# Reading a Nanobody Interface Through Its Mutations: Holo-(Acyl Carrier Protein) Synthase 2

The target is holo-(acyl carrier protein) synthase 2 from Enterobacteriaceae, and the binder is a nanobody. Residues are numbered sequentially along each chain shown.

Target sequence: MATHFARGILKDGHLLSVRLSSTSHNIARQLPAYRRTRYLASRALLAELLFMLYGISELPEIVTQKEGKPFFKDSHLPDFSIAYAGNIVGVALTTEGQCGLDMELLRVLRNTPQATMMEKLSIYQ

Starting nanobody, the first parent: DVQLQASGGGSVQAGGSLRLSCVASQNVFSSYYSGWYRQVPGSQRERVALINSIASYYAGSVEGRFTISRDNAKNSIYLQMNNLKPEDSAVYYCRADASKVYWGQGTQVTVSS

The two are predicted to dock like this:
């Protein structure tokens, strides 16, 4: 039982992982540069999270859908959700069912000089 | 050998903030994973937040409230804890994964309602 989060900064060359498969790199090469950065960053966070939690050394195969979020082909693996806010990428991973992650950077207001991240995690079975 | 010194614990009311610090006697925080664990008596030590060269990682129970950071120049890692809740009360231990695993001595955090 657990739900876990990872987050990082979207920068060219910043979020990289040796745990990405050649298939993932091939897919990324076919994307426009701005989508490539998001694709590789999100997959790097997933790969490192799985390694840290379960010792999985290479990112497992992910199925993409026309509608709905991506998921691991191996149904024994946890569910995950990816979100972006500004230059921040986040990943939630859960063994408690299915999840959805939303992220939003709170605007710095003139009378409230606070910059925070709003994260909303939904878990459902 | 390498020593990790944890500090910054204390007592606060719910909703309050604390900042934990962990200073290492040598550069051990840049090698692999480093971070914070916590333990309540009678329970297993649980992972709270980790950091590596790529990103920061958080347990679901603290996401959005806690932020880990690292300062390699000072051989230090930090845990900023905001919106503290009574269930956050524990002894917090820093850990560094380098040539071997190093643990700090712990710092007590107590959150009253």
């Amino acid at each position: 039982m657990a739900t876990h989060f990872a987050r990082g900064i979207l920068k060219d060359g910043h979020l990289l992982s040796v745990r990405l498969s050649s298939t993932s790199h091939n897919i990324a090469r076919q994307l426009p540069a701005y989508r490539r950065t998001r694709y590789l960053a999100s997959r790097a966070l997933l790969a490192e999270l799985l390694f840290m939690l379960y010792g999985i050394s290479e990112l497992p195969e992910i199925v993409t859908q026309k509608e709905g979020k991506p998921f691991f082909k191996d149904s024994h693996l946890p569910d995950f959700s990816i979100a972006y806010a500004g230059n921040i990428v986040g990943v939630a991973l859960t063994t408690e069912g299915q999840c959805g992650l939303d992220m939003e950077l709170l605007r710095v207001l003139r009378n409230t000089p606070q910059a925070t991240m709003m994260e909303k995690l939904s878990i459902y079975q | 050998d390498v020593q990790l010194q944890a500090s910054g614990g204390g007592s606060v009311q719910a909703g309050g903030s604390l900042r934990l610090s962990c200073v290492a006697s040598q550069n051990v925080f840049s090698s692999y994973y480093s971070g914070w664990y916590r333990q309540v008596p009678g329970s297993q030590r649980e992972r709270v937040a980790l950091i590596n060269s790529i990103a920061s990682y958080y347990a679901g129970s603290v996401e959005g409230r806690f932020t880990i950071s690292r300062d390699n120049a000072k051989n230090s890692i930090y845990l900023q804890m905001n919106n503290l809740k009574p269930e956050d009360s524990a002894v917090y231990y820093c850990r560094a994964d380098a040539s071997k695993v190093y643990w700090g001595q712990g710092t007590q955090v107590t959150v009253s309602s």

All structures and effects described here come from a structure prediction model, not from measurements, and real binding may differ.

## Y58R/A59V

Both mutations fall in CDR2 of the nanobody. In the parent, Y58 pairs with the target's strand residue F5 through a backbone-to-backbone hydrogen bond, and its side chain lies against the target's R7. Its neighbor A59 makes only slight contact with T3 of the target. The mutant swaps the aromatic ring for a long positive chain and makes residue 59 bulkier.

Predicted affinity is lower, so the parent stays. The model gives no reliable placement for either new side chain. A likely factor is that R58 brings a positive charge close to the target's own R7, though the part played by A59V can't be separated.

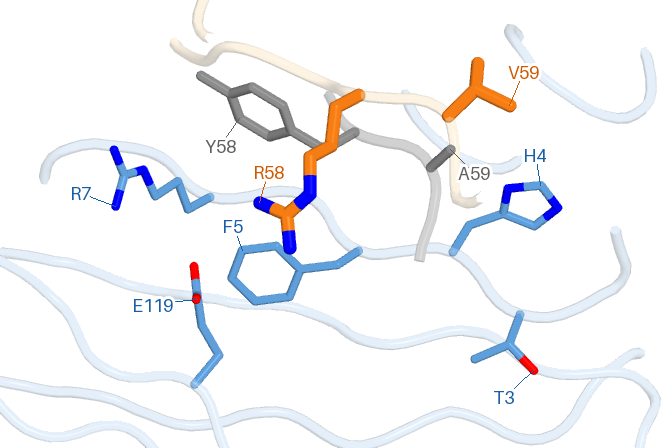
Close-up of Y58R/A59V near T3, H4, F5, R7 and E119 of the target, with the old side chains in gray, the new ones in orange and the target's residues in blue. Throughout, dashed lines are the polar contacts of just the one model drawn; the text goes by what most predictions agree on, which may be fewer bonds.

## I54L/Y58T

I54, also in CDR2, rests against L15 in a loop of the target. The I54L mutation keeps a hydrophobic side chain of the same size but a different shape. Y58T acts at the position beside F5 and R7, replacing the large aromatic ring with a small polar group.

The pair is computed to be unfavorable, and the parent is kept. Neither new residue is placed with confidence. Since leucine is so similar to isoleucine, the loss of the ring at 58 seems the likelier cause, but the two mutations were made together and this remains a guess.

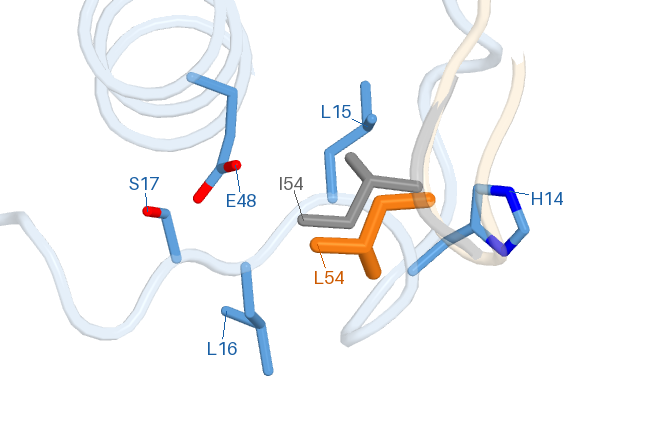
I54L laid onto the parent's pose, near H14, L15, L16, S17 and E48 of the target.

## Y33L/I54M

Y33 sits in CDR1. In the parent it hydrogen-bonds to E48 on a target helix and packs against F51 and M52. Y33L gives up the hydroxyl and the ring for a smaller, purely hydrophobic side chain. I54M places a longer, more flexible one opposite L15.

Predicted affinity decreases, leaving the parent in place. With no dependable pose for the mutant, the contacts can't say which change matters more. The lost hydrogen bond to E48 is one possible reason.

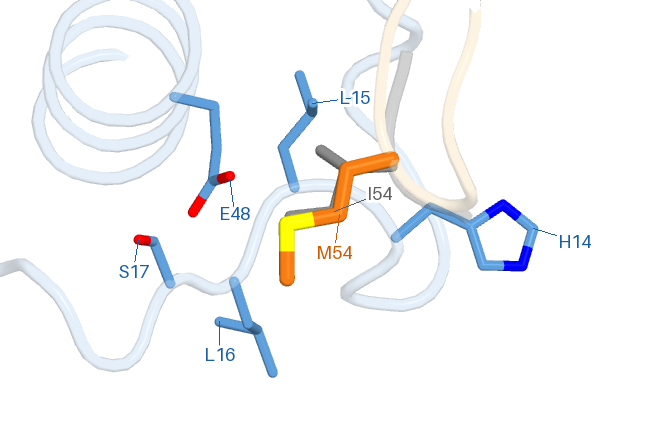
Close-up of I54M near H14, L15, L16, S17 and E48 of the target.

## A55G/Y57S

A55 makes light contact with R7, G8 and L45 of the target. Y57 is far more engaged: its side chain packs against A6, E48, L49 and M52, bridging a strand and a helix. The mutant trims both CDR2 residues, to glycine and serine.

The outcome is a lower predicted affinity, and the parent carries on. Neither residue has a trustworthy placement. Serine is too small and polar to replace tyrosine's broad packing, which probably accounts for much of the loss, although A55G may contribute.

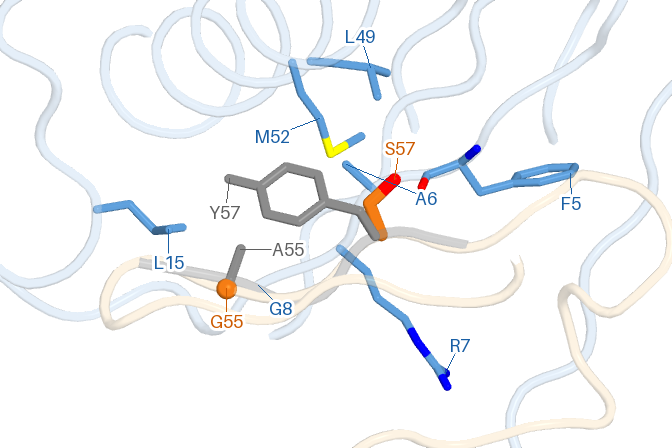
A55G/Y57S laid onto the parent's pose, near F5, A6, R7, G8, L15, L49 and M52 of the target.

## Y58L

Here position 58 changes alone. The parent's tyrosine holds the backbone hydrogen bond with F5 and lies against R7. Leucine remains hydrophobic but has no ring and no hydroxyl.

This mutation is computed to be unfavorable, so Y58 remains. The new side chain isn't confidently positioned, but with no second mutation the effect belongs to residue 58. It suggests that greasiness alone doesn't replace what the aromatic side chain provides.

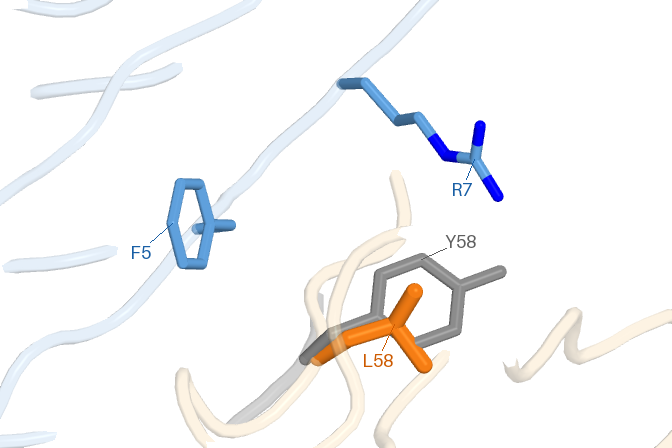
Y58L laid onto the parent's pose, near F5 and R7 of the target.

## Y33S/Y57W

This mutant alters two tyrosines. Y33, in CDR1, bonds to the target's E48 and packs on F51 and M52; Y57, in CDR2, covers A6, E48, L49 and M52. Y33S leaves a short polar side chain, while Y57W installs a larger aromatic one.

Predicted affinity again falls, and the parent is unchanged. The model doesn't settle on a pose for either residue. Serine is probably too short to recover the packing of Y33, and tryptophan's extra bulk may not fit, but the pair doesn't show which matters.

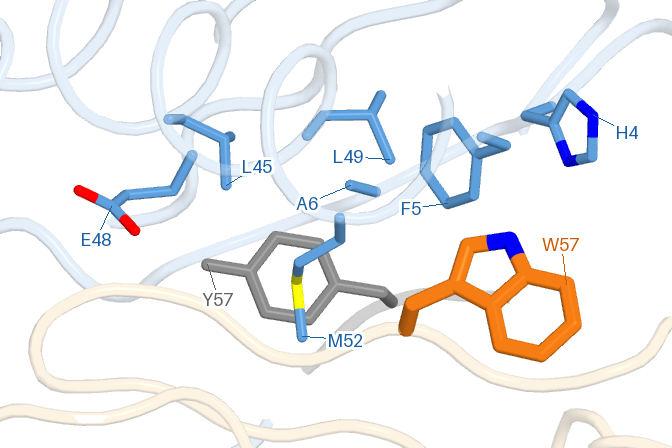
Close-up of Y57W near H4, F5, A6, L45, E48, L49 and M52 of the target.

## L50V/Y58A

L50 lies in CDR2 and packs against M52 on the target helix. L50V shortens that side chain slightly. Y58A removes nearly all of the side chain next to R7, while leaving a backbone that could still, in principle, pair with F5.

The mutant has a lower predicted affinity and is set aside. Its contacts are not reliably modelled. Both mutations remove hydrophobic surface, and the larger cut is at 58, which makes that the more probable source of the loss.

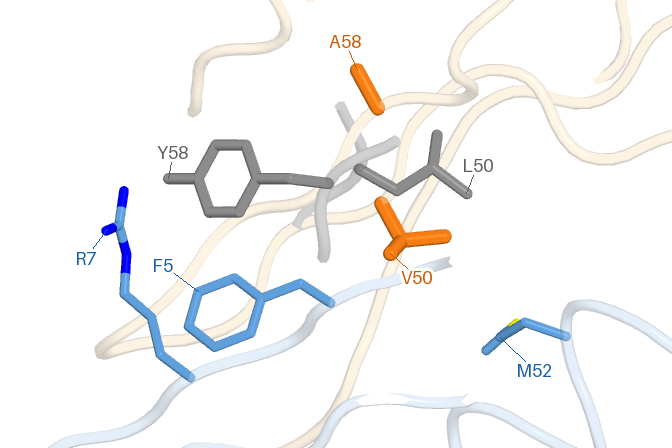
Close-up of L50V/Y58A near F5, R7 and M52 of the target.

## Y58K

Position 58 is again tested by itself. The tyrosine that pairs with F5 and lies against R7 becomes lysine, a long, flexible side chain with a positive charge.

The mutation is predicted to weaken binding, and the parent keeps its tyrosine. No confident placement emerges for K58. Because this is a single change, it supports the idea that a positive charge is poorly suited to a site beside the target's R7.

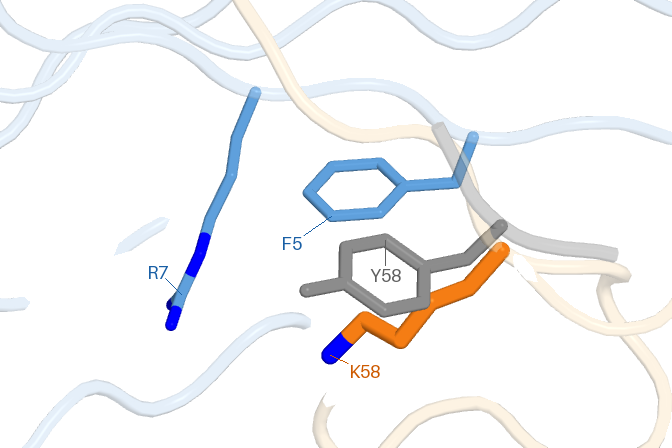
Close-up of Y58K near F5 and R7 of the target.

## I54F/Y58D

I54F replaces the side chain facing the target's L15 with a larger aromatic one. Y58D puts a short, negatively charged group where the tyrosine meets F5 and R7, so here the charge is opposite to that of R7.

Predicted affinity is lower, and neither mutation is retained. The modelled positions of both residues are unreliable. If D58 does gain any attraction to R7, it isn't enough to offset the lost ring and whatever I54F costs.

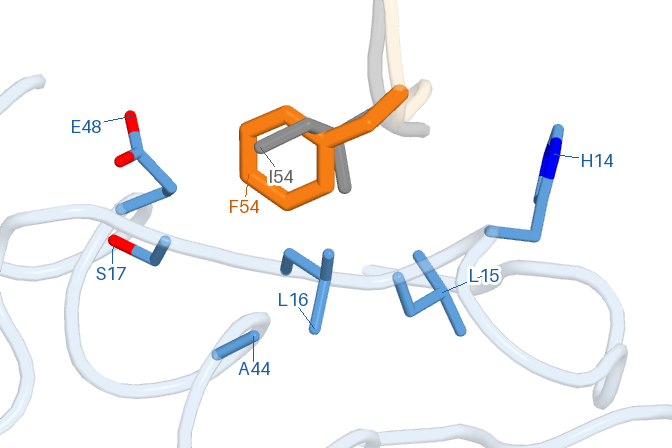
I54F laid onto the parent's pose, near H14, L15, L16, S17, A44 and E48 of the target.

## Y33L/A55M

Y33L removes the CDR1 tyrosine that bonds to E48 and packs on F51 and M52. A55M extends a small CDR2 side chain that only grazes R7, G8 and L45 into a long, flexible hydrophobic one.

Predicted affinity is far higher, and this mutant becomes the parent. L33 still packs on M52, while M55 now reaches L45, E48, L49 and M52. The new hydrophobic cover over the target helix likely outweighs the hydrogen bond lost at 33, though the two effects aren't isolated.

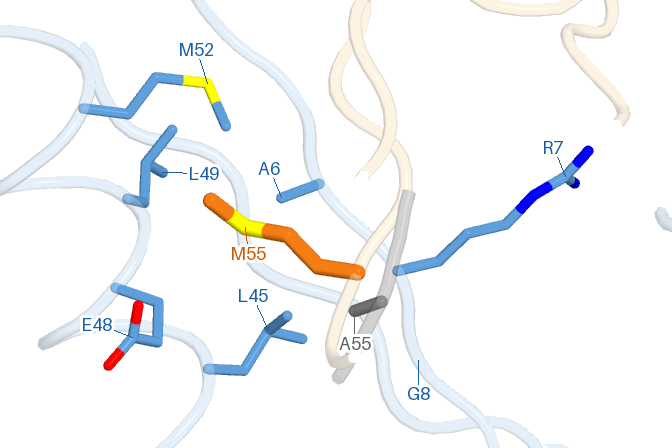
Close-up of A55M near A6, R7, G8, L45, E48, L49 and M52 of the target.

## I54T/Y58D

In the new parent, I54 packs on both L15 and E48 of the target, and Y58 adds a hydrogen bond to R7 to its backbone pairing with F5. I54T makes the first side chain smaller and more polar; Y58D makes the second short and negative.

The combination is computed to be strongly unfavorable, so the parent stands. Neither residue is confidently placed. Both changes surrender hydrophobic surface, a plausible cause that can't be assigned to one position.

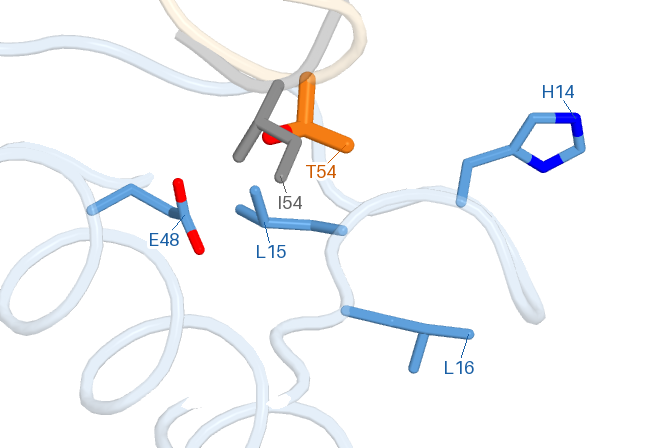
Close-up of I54T near H14, L15, L16 and E48 of the target.

## I54L/Y58F

I54L reshapes the side chain that packs on L15 and E48 without changing its size. Y58F keeps the aromatic ring but drops the hydroxyl, and with it the means to make tyrosine's side-chain hydrogen bond to R7.

Predicted affinity increases, and both mutations are carried forward. L54 keeps the contacts with L15 and E48. F58 keeps the backbone hydrogen bond with F5 and also packs on that residue. The ring seems to matter more here than the hydroxyl, but I54L may share the credit.

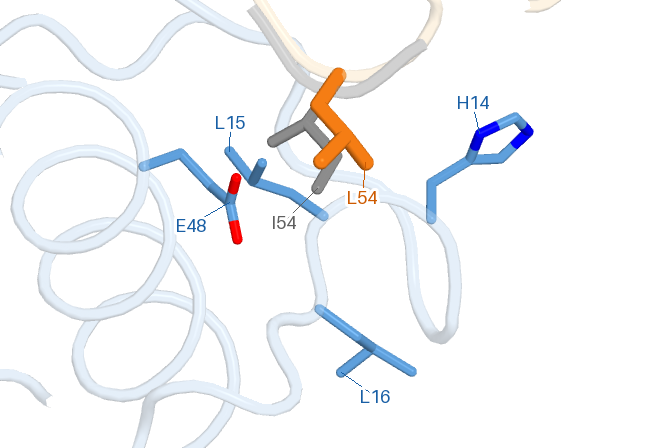
Close-up of I54L near H14, L15, L16 and E48 of the target.

## Y57M/F58M

In this parent, Y57 hydrogen-bonds to the target's H4 and packs on H4, L49, M52 and L53. F58 pairs with F5 through the backbone and packs on it. The mutant turns both aromatic residues into methionine.

Predicted affinity drops sharply, and the parent is retained. M57 touches only H4 and L49, without the hydrogen bond; M58 keeps just its backbone bond; and L54 loses its packing on L15. Flexible methionine appears to be a poor stand-in for these aromatic rings, at least when both go together.

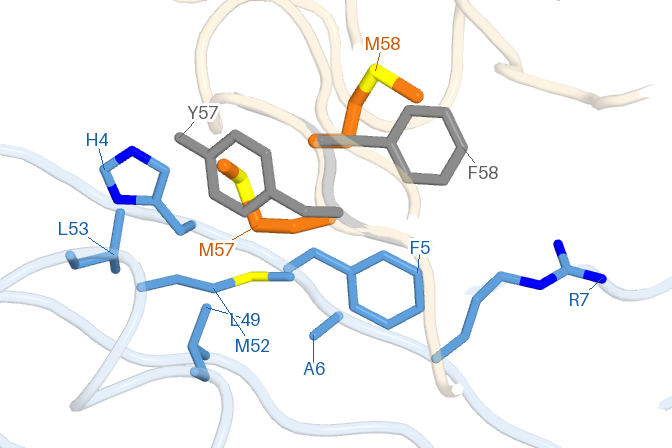
Close-up of Y57M/F58M near H4, F5, A6, R7, L49, M52 and L53 of the target.

## L54D

L54 packs on the loop residue L15 and the helix residue E48 of the target. This single mutation exchanges it for a shorter, negatively charged side chain.

Predicted affinity is essentially unchanged, so the parent keeps L54. D54 forms a salt bridge with the target's K11 and still packs on L15. Elsewhere, the nanobody's R47 no longer packs on L53, nor M55 on E48. The new charge pairing may roughly balance the lost packing.

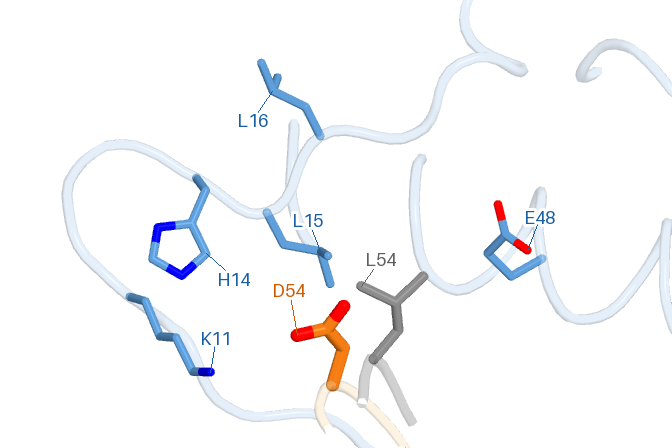
Close-up of L54D near K11, H14, L15, L16 and E48 of the target.

## S56V

S56 in CDR2 holds a backbone-to-backbone hydrogen bond with the target's R7. Valine replaces its small polar side chain with a branched hydrophobic one.

This change is computed to be favorable, and V56 joins the parent. The backbone bond with R7 is the same as before, and no new contact is listed, so the contacts don't explain the gain. What the mutant does show is that the serine hydroxyl isn't needed.

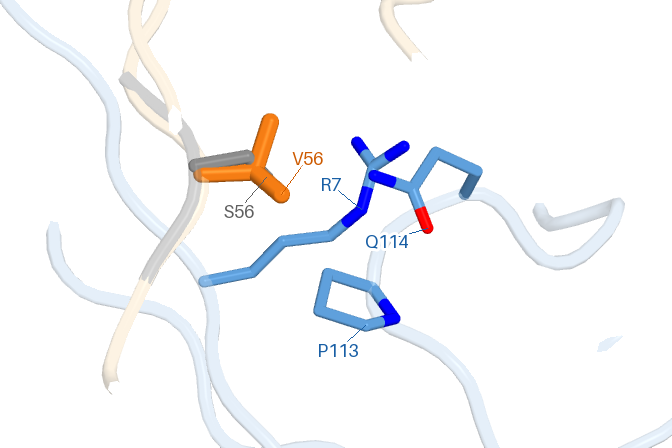
Close-up of S56V near R7, P113 and Q114 of the target.

## Y57G/F58Y

Y57 bonds to H4 and packs on H4, L49, M52 and L53 of the target; Y57G deletes that entire side chain. F58Y restores the hydroxyl at the position whose backbone pairs with F5.

Predicted affinity is far lower, and the parent is kept. Neither residue has a confident pose. As tyrosine at 58 was present in earlier parents, the missing side chain at 57 is the more likely culprit, although the test doesn't isolate it.

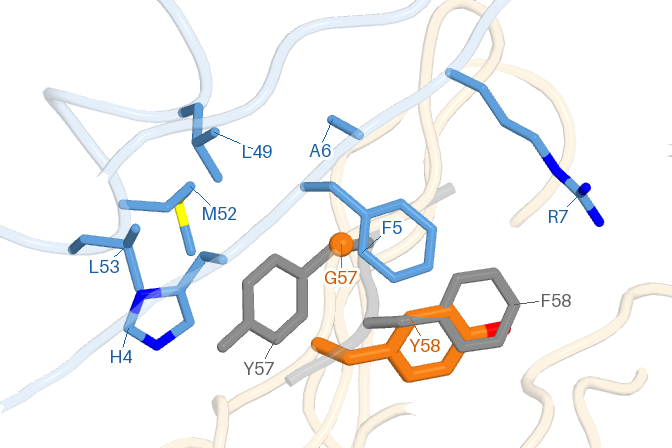
Close-up of Y57G/F58Y near H4, F5, A6, R7, L49, M52 and L53 of the target.

## L54I/M55S

L54I returns isoleucine to the site that faces L15 and E48. M55S shortens the methionine that packs on L45, E48 and M52, leaving a small polar side chain.

The mutant is predicted to bind much more weakly, and the parent goes on unchanged. The placement of both residues is uncertain. Serine can't span the hydrophobic contacts M55 makes along the target helix, which offers a reasonable explanation.

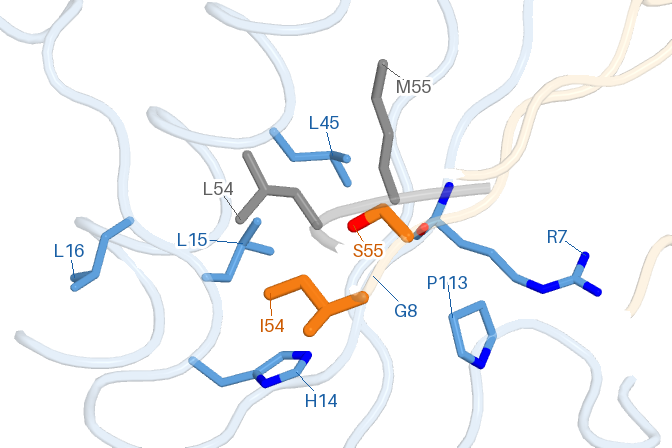
L54I/M55S laid onto the parent's pose, near R7, G8, H14, L15, L16, L45 and P113 of the target.

## L54I/M55L

The same L54I mutation now comes with M55L, which keeps residue 55 hydrophobic but makes it branched and less flexible. The parent's M55 touches L45, E48 and M52.

There is no real difference in predicted affinity, and the parent is retained. I54 keeps its packing on L15 and E48. L55 holds L45 and E48 but not M52, and the nanobody's R47 loses a hydrogen bond to the backbone of M52. Similar hydrophobic character probably explains the near-equal result.

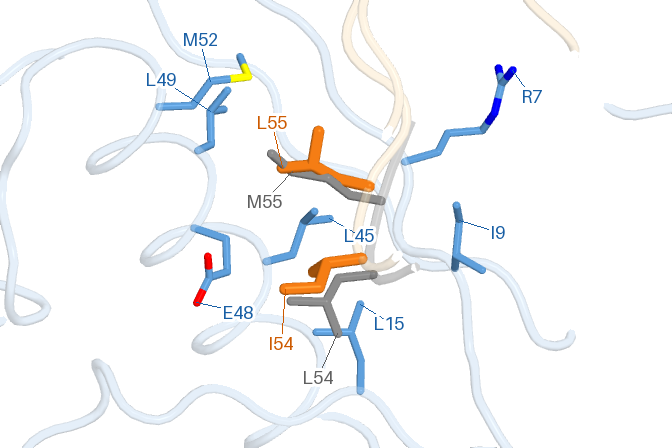
Close-up of L54I/M55L near R7, I9, L15, L45, E48, L49 and M52 of the target.

## L50R/F58H

L50 packs on the target's M52, and F58 pairs with F5 through its backbone. L50R introduces a long positive side chain, while F58H substitutes a smaller, more polar ring.

Predicted affinity is much lower, and neither mutation is adopted. No dependable contacts are modelled. Placing a charge against hydrophobic M52 is a likely problem, but F58H could also contribute.

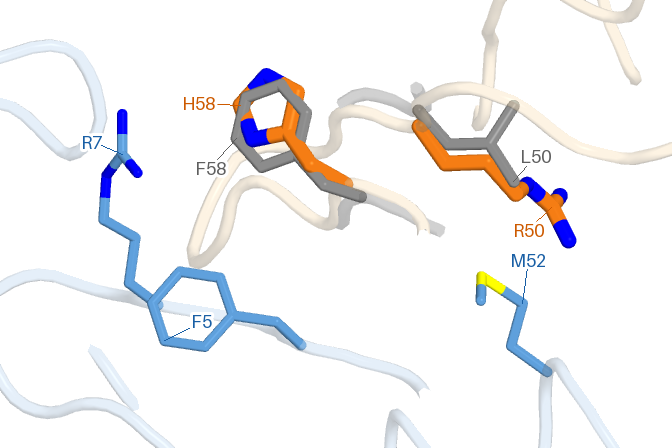
L50R/F58H laid onto the parent's pose, near F5, R7 and M52 of the target.

## The final design

The best design is the last parent, which carries Y33L, I54L, A55M, S56V and Y58F. Its predicted affinity is far higher than that of the starting nanobody, and its modelled interface is moderately confident.

Final nanobody: DVQLQASGGGSVQAGGSLRLSCVASQNVFSSYLSGWYRQVPGSQRERVALINSLMVYFAGSVEGRFTISRDNAKNSIYLQMNNLKPEDSAVYYCRADASKVYWGQGTQVTVSS

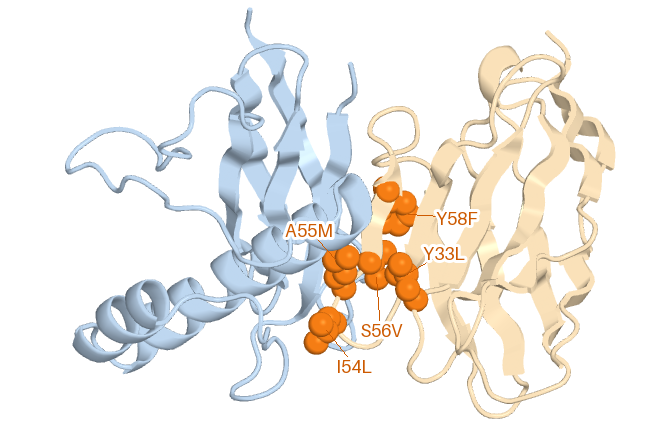
The whole final complex, with the target in pale blue, the binder in pale orange and the side chains that differ from the start as orange spheres.

## What this target wants from a binder

The predictions favor a CDR2 that lines up with the target's edge strand while covering the neighboring helix with hydrophobic side chains. Backbone hydrogen bonds from V56, F58 and G60 to the target's R7, F5 and T3 form the strand side of the interface.

Position 55 calls for a long hydrophobic side chain over L45, E48 and M52. Methionine and leucine score alike, while glycine and serine appear only in losing pairs. Position 57 favors tyrosine, which reaches H4, L49, M52 and L53; serine, tryptophan, methionine and glycine all fail there, though always alongside another mutation.

Position 58 favors an aromatic ring, with phenylalanine or tyrosine the best supported. Leucine and lysine are unfavorable there even as single mutations, so both plain hydrophobicity and positive charge look unsuitable. Position 54 is more tolerant: leucine and isoleucine both work against L15, and aspartate holds even by pairing with K11.

At position 33, leucine is acceptable once M55 is present. Leucine at 50 packs on M52, and its replacements fare badly, but only in pairs. Valine at 56 helps for reasons the contacts don't reveal. One untested weakness remains: the nanobody's E63 sits near the target's E119, a pairing of like charges that may be worth relieving.